# Side-chain swaps in a minibinder against a Streptomyces amidohydrolase family protein

The target is an amidohydrolase family protein from Streptomyces.

Target sequence: MQPTRQVIRADRAFDGVRPLPGGLTVFVEDGRITGTEPGRAPAPEGWQVRDFPGATLLPGLVDMHCHLGADSHDGALERMATDEAARLEEVIDDSLGRQLAAGVTTVRALGDRDWTVVRRRDRARSTGTAGPPSPTIVAVGPPITTPDGHCAFMGGAARGERELRAAVRERAERGVDVVKVACRSPCTRTPSRPSNRPWTRAPTASSTAPASPPRAW

Starting binder sequence: QILGFDPGIMVIKLDPKKKRQTFPIILNGKPRTLVLETNDEPQIIKIEIYDKDGKLLASRSEDDEN

Backbone model:
């Protein structure tokens, strides 16, 4: 991949705690923030410049619980179970676009039918900035669930300790970012308390299970 | 209007005539409302996230740090 170097600048900024009234210049190399300077610093020679006059920079949002293959309409999980592969890929791309347009710059995708989200993450990593913009994808593969679980259609059904261990091992071998084990209910959970930390700059798996095989739960 | 960038940067154009601006978002797999409260310049002085029923889920303001 060719290295990319860009500067993102705006007249105002919020650093996650306080406003920065003089704005901010953010230096980005190969998709990583490598520096910041207050105000409108000049871009190094040869760097791409992205200026946003009259705008405010702030940390992107992190979505820790999303299903990229489910559209936002009623019956989305049922459609995900039956959609053609090309349609599922289209839904995932649309979901990523909507997330980015809403300021979500990192997503942890907890649903994945037949490894489609993992393949999408891998494609984004291989194309880098040459591909369409999208949030960073933290992928888990099909959730590991009981065969009668609501998400079993995704391909992660496991019964008993032996199948569970095999499922976890497969996800480690396929290079998922996090191993997700679902209970018998749907793969969605409503937060019981407000989160004070929706603004993180980098994906951090604060509730991540290790990639090594877990013991039976 | 919001525009996100990898690596973790959001850009937003604030209406200087509004002290409180709301944006529909999807967060943690659910529709939410992002609310930005601004002073006259405009600078963000408060950020809130609400669920679809209007319940406050998160807030951040400079006053919380003082």
């Amino acid at each position: 991949m060719q290295p990319t170097r860009q500067v993102i600048r705006a007249d105002r900024a919020f650093d996650g705690v306080r406003p920065l009234p003089g704005g901010l210049t953010v230096f980005v190399e190969d998709g990583r923030i490598t520096g910041t300077e207050p105000g409108r610093a000049p871009a190094p020679e040869g760097w791409q410049v992205r200026d946003f006059p009259g705008a405010t920079l702030l940390p992107g949002l992190v979505d820790m619980h999303c299903h990229l293959g489910a559209d936002s309409h009623d019956g989305a999980l049922e459609r995900m179970a039956t959609d053609e592969a090309a349609r599922l890929e289209e839904v995932i791309d649309d979901s990523l676009g909507r997330q980015l347009a809403a300021g979500v710059t990192t997503v942890r995708a907890l649903g994945d039918r037949d490894w489609t989200v993992v393949r999408r993450r891998d494609r984004a990593r291989s194309t880098g900035t040459a591909g369409p913009p999208s949030p960073t994808i933290v992928a888990v593969g099909p959730p590991i669930t009981t065969p009668d679980g609501h998400c079993a259609f995704m391909g992660g059904a496991a019964r008993g300790e032996r199948e569970l261990r095999a499922a976890v091992r497969e996800r480690a071998e396929r290079g998922v970012d996090v191993v997700k084990v679902a209970c018998r209910s749907p793969c969605t959970r409503t937060p019981s308390r407000p989160s004070n930390r929706p603004w993180t700059r980098a994906p951090t798996a604060s509730s991540t299970a290790p990639a090594s095989p877990p013991r039976a739960w | 209007q919001i525009l996100g960038f990898d690596p973790g940067i959001m850009v937003i154009k604030l209406d200087p005539k509004k002290k409180r601006q709301t944006f529909p978002i999807i967060l943690n797999g659910k529709p939410r409302t992002l609310v930005l409260e601004t002073n006259d310049e405009p600078q963000i002085i408060k950020i809130e996230i609400y669920d679809k029923d209007g319940k406050l889920l998160a807030s951040r303001s400079e006053d919380d740090e003082n």

All structures and binding outcomes described here are computed predictions, not measurements.

## 1. Candidate M10L

M10L gives a poorer predicted binder than the starting design and is dropped. In the binder's second strand, methionine lies against target L58, P59, G60, L61 and G103. Leucine keeps the backbone hydrogen bond with L58 but packs against only L58 and G103, suggesting that a longer, unbranched side chain fits this surface better.

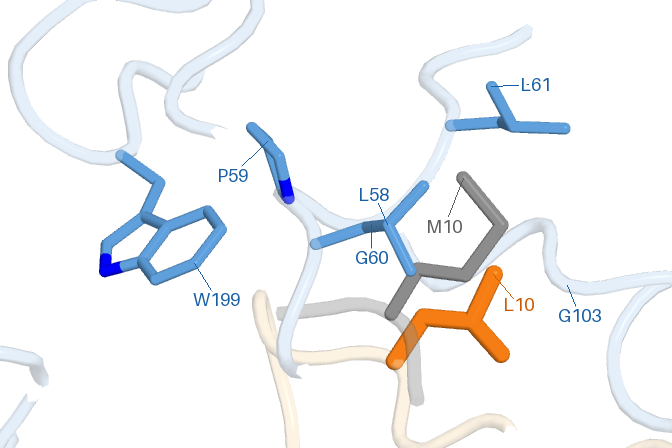
M10L is shown with target L58, P59, G60, L61 and G103, the old side chain in gray, the new in orange and target residues in blue. Here and below, any dashes link polar atoms that lie close in one sampled model; the text goes by what most predictions agree on, which may be fewer bonds.

## 2. Candidate E62M

The swap E62M is a predicted loss, so the starting design stays. The loop glutamate only grazes target V17, R18 and P19, and the methionine variant cannot be placed reliably. Losing a negative charge near R18 may matter, but the contacts do not establish a cause.

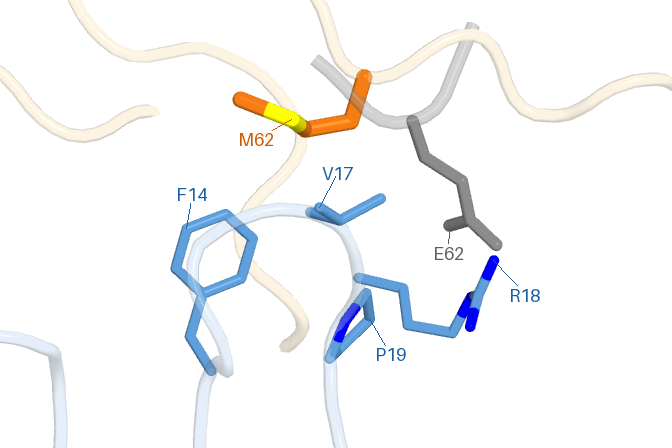
E62M is shown with target F14, V17, R18 and P19.

## 3. Candidate N28L

N28L leaves predicted binding about the same and is not kept. This binder loop residue trades a side-chain hydrogen bond to the backbone of target M64 for packing against H65. Its own backbone still bonds to target D63, which may explain the tolerance.

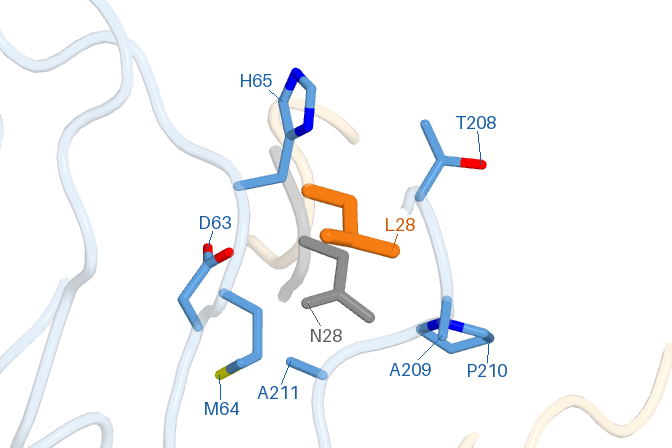
N28L is shown with target residues including D63, M64 and H65.

## 4. Candidate P42G

With P42G, the binder is predicted to bind more tightly, and it becomes the best design so far. Glycine gives up proline's packing against target R12 but retains the backbone hydrogen bond to it. No new contact explains the gain; a more flexible binder loop may make that bond with less strain.

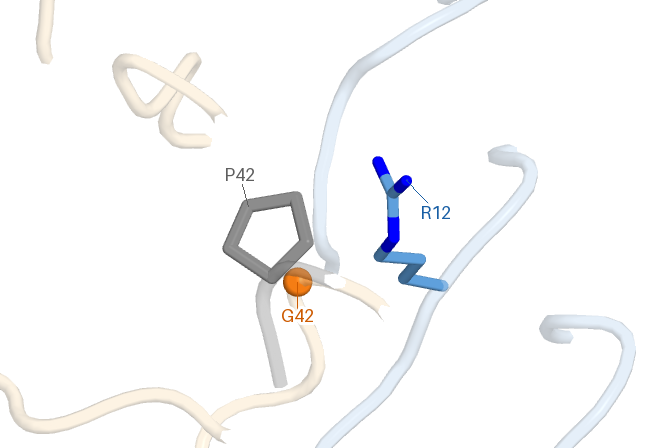
P42G is shown beside target R12.

## 5. Candidate S59T

Adding S59T to the P42G design makes little predicted difference, and serine stays. Neither residue holds a lasting contact with the target from the binder's sixth strand, so the extra methyl group appears to have nothing to engage.

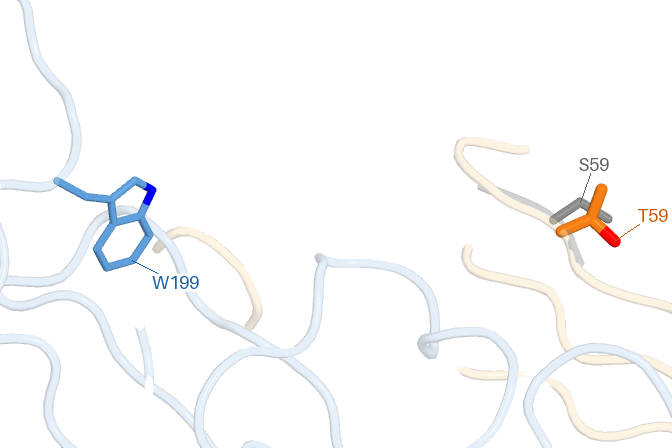
S59T is shown with target W199.

## 6. Candidate R60I

The R60I candidate is predicted to bind more weakly than the best design so far and is set aside. Arginine, in the binder's sixth strand, donates a hydrogen bond to the backbone of target G16; isoleucine cannot, and rests against target F14 instead. Binder E62 also loses its backbone bond with target V17 and its contact with R18, so the cost may extend to the adjoining loop.

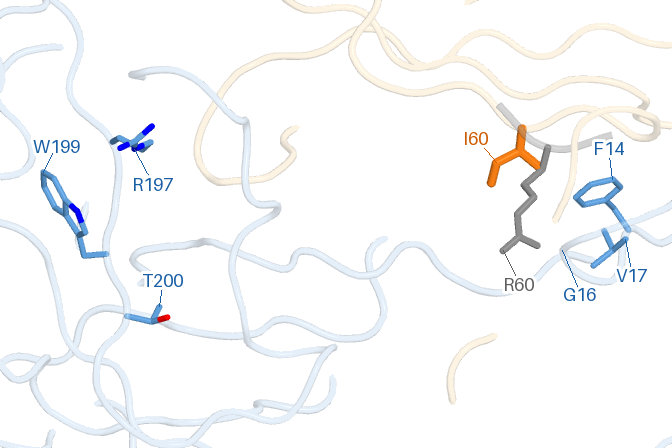
R60I is shown with target residues including F14, G16 and V17.

## 7. Candidate E65L

Predicted binding is essentially unchanged by E65L, which is not adopted. Near the binder's C terminus, glutamate and leucine both lean on target V17, and the more hydrophobic side chain finds no further partner.

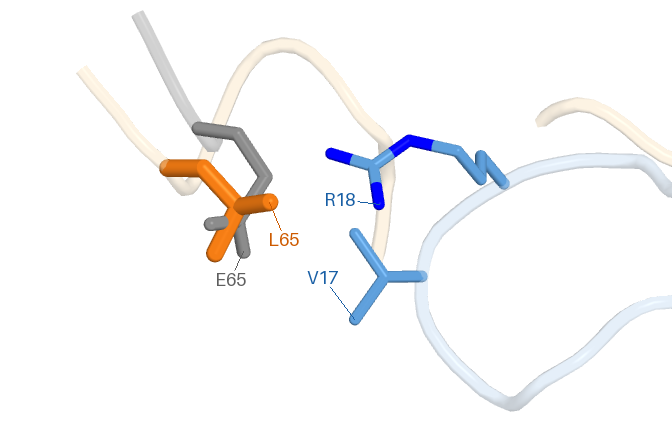
E65L is shown with target V17 and R18.

## 8. Candidate I12V

I12V is neither a predicted gain nor a loss, so isoleucine remains. Valine adds packing against target T56 and L58, while the backbone bond between the binder's second strand and T56 persists. That pairing may matter more than the choice between two similar β-branched side chains.

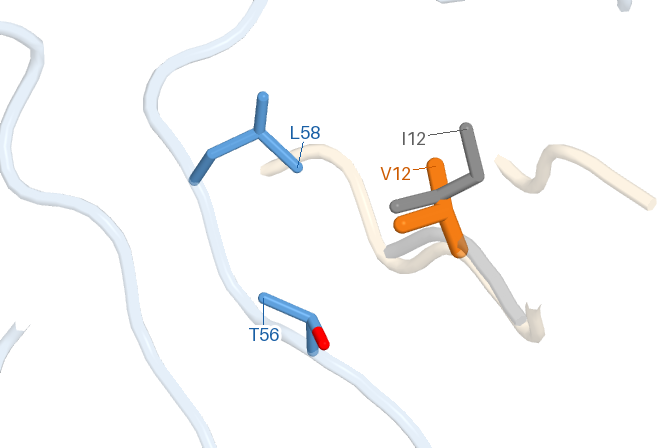
I12V is shown with target T56 and L58.

## 9. Candidate G29N

G29N makes a better predicted binder and joins P42G in the best design so far. The loop glycine only brushes target D63 and H65, whereas asparagine packs against C66 and H67 and hydrogen-bonds to the backbones of H67 and A70. Binder N28 also exchanges its bond to target M64 for one to D63. The gain plausibly comes from an amide reaching backbone groups that glycine leaves unpaired.

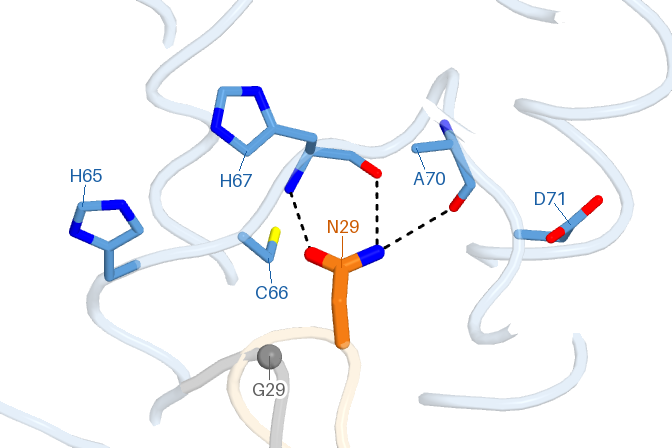
G29N is shown with target H65, C66, H67, A70 and D71.

## 10. Candidate E65A

E65A is predicted to bind about as well as the best design so far and is not carried forward. Alanine loses the contact with target V17, while binder L3 gains one with target F52. The contact made by the binder's tail seems to contribute little.

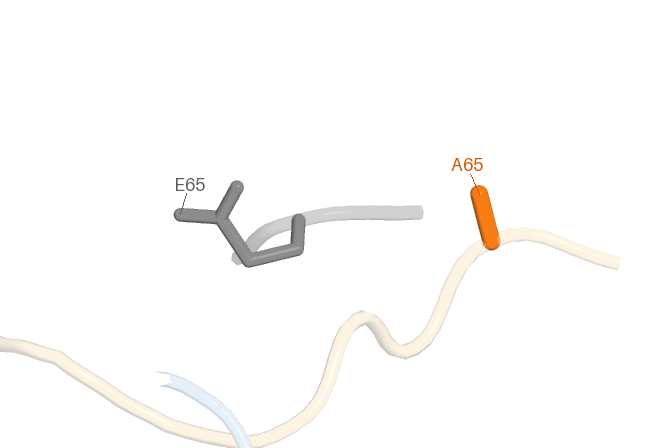
E65A is shown with the old binder laid onto the new pose and no target residue near enough to draw.

## 11. Candidate D6G

D6G brings a predicted gain and is kept alongside P42G and G29N. Aspartate, in the loop after the binder's first strand, makes only marginal contact with target L100 and S134. With glycine the pose shifts: binder G6 and G4 form backbone bonds with target G60 and V62, respectively, and binder L3 meets target L61. Some contacts disappear, including the bond from binder R60 to target G16. Removing the side chain may let the backbones pair closely enough to outweigh those losses.

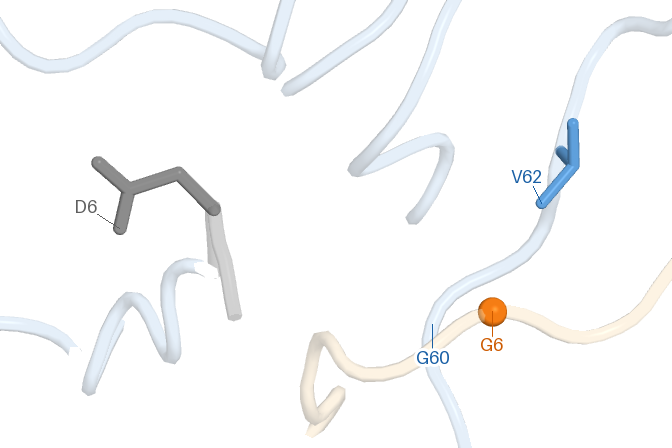
D6G is shown with target G60 and V62, with the old binder laid onto the new pose.

## 12. Candidate L27F

L27F yields a poorer predicted binder, so leucine is retained. Both side chains sit against target D63 from the binder's third strand, but neighboring binder I26 loses its packing with target S72 and its backbone bond to Q99. The bulkier ring may displace the strand.

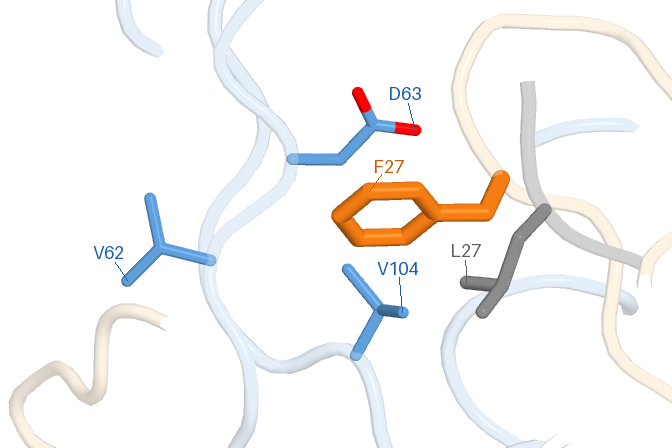
L27F is shown with target V62, D63 and V104.

## 13. Candidate P24M

P24M causes a large predicted loss and is discarded. Proline and methionine alike scarcely reach target A102, so direct contact does not explain it. Further along the third strand, binder I25 loses target V104, and binder I26 loses target S72 and Q99. Proline's constrained backbone may hold these neighbors in position.

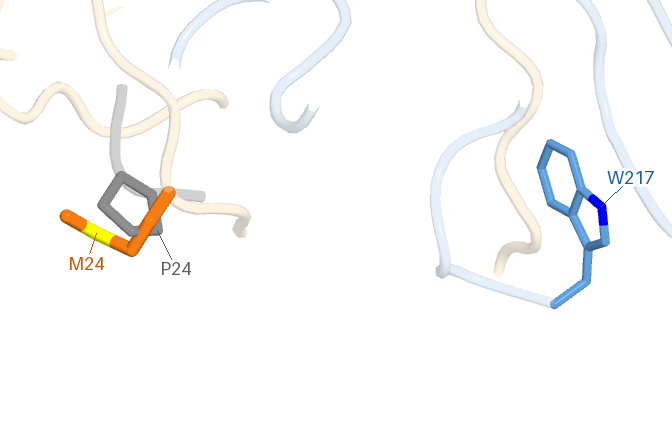
P24M is shown with target W217.

## 14. Candidate E65A

On the design that now carries D6G, E65A is again neutral for predicted binding, and glutamate stays. This time alanine preserves the contact with target V17. The similar outcome with or without that contact suggests a permissive position.

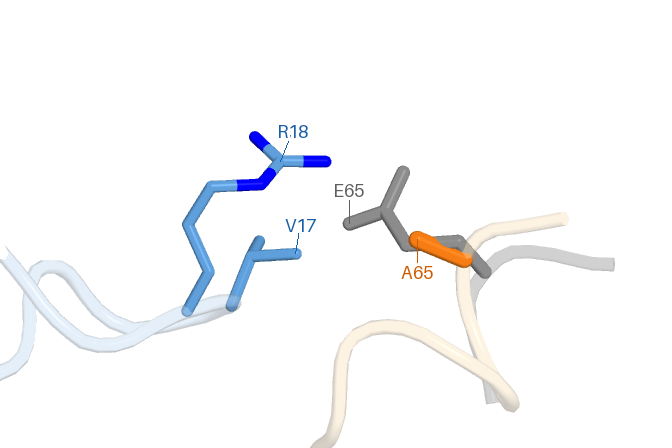
E65A is shown with target V17 and R18.

## 15. Candidate N28S

The swap N28S has no clear predicted effect and is left out. Serine loses the side-chain bond to target D63, but keeps both the backbone bond to D63 and the bond to the backbone of target H65. As with leucine, the binder's main chain seems to supply what matters here.

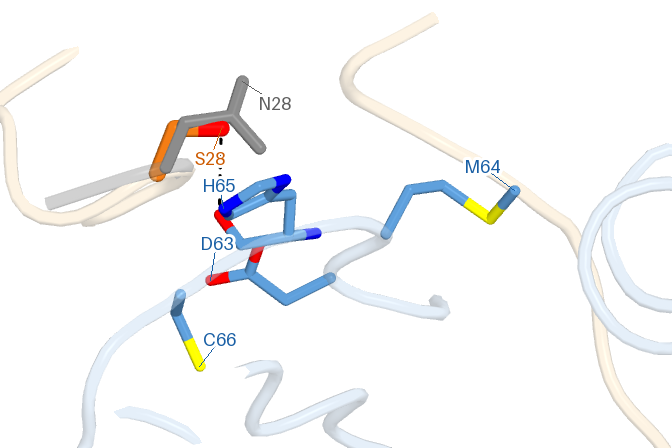
N28S is shown with target D63, M64, H65 and C66.

## 16. Candidate Q43F

Q43F roughly matches the best design so far in predicted binding and is not taken up. In this binder loop, phenylalanine keeps glutamine's contacts with target R12 and P19 and adds P21, while binder I26 loses target S72. The changes may offset each other, or both may be minor.

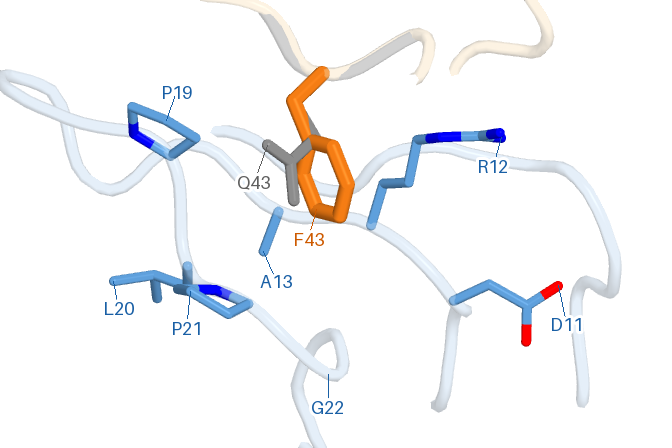
Q43F is shown with target residues including R12, P19 and P21.

## The final design and what the target favors

The best design overall carries D6G, G29N and P42G. It is a far better predicted binder than the start, and its interface is modelled with confidence.

Final binder sequence: QILGFGPGIMVIKLDPKKKRQTFPIILNNKPRTLVLETNDEGQIIKIEIYDKDGKLLASRSEDDEN

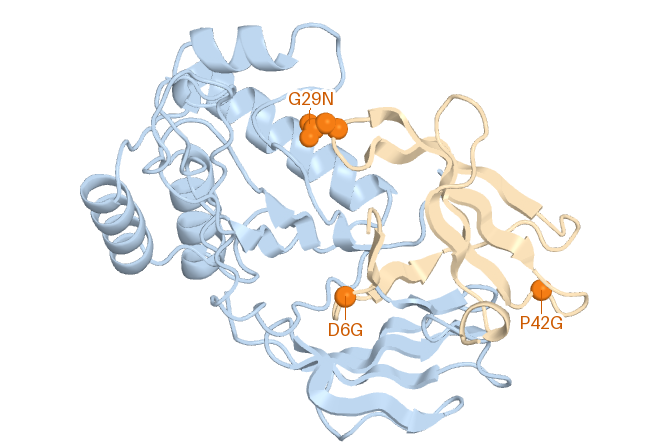
The final complex is shown with the target in pale blue, the binder in pale orange and the side chains that differ from the start as orange spheres.

The predictions favor backbone pairing, with binder G4, G6, G8, M10 and I12 bonded along target T56 to V62. Hydrophobic side chains flank this pairing: binder L3, F5 and M10 cover target L61, and binder I9 and V11 meet target L57. Elsewhere, binder I44 and I47 cover target F14, and binder E62 forms a salt bridge with target R18.

In the binder's loops, the predictions favor glycine at 6 and 42, and asparagine at 29 to reach the backbone of target H67 and A70. They prefer proline at 24 and leucine at 27, probably to keep the third strand seated. Binder positions 12, 28, 43, 59 and 65 tolerate the swaps tried, with no predicted benefit from added hydrophobicity. The swaps to avoid are leucine for the binder's M10, phenylalanine for L27, the hydrophobic replacements tried for R60 and E62 and, above all, methionine for P24.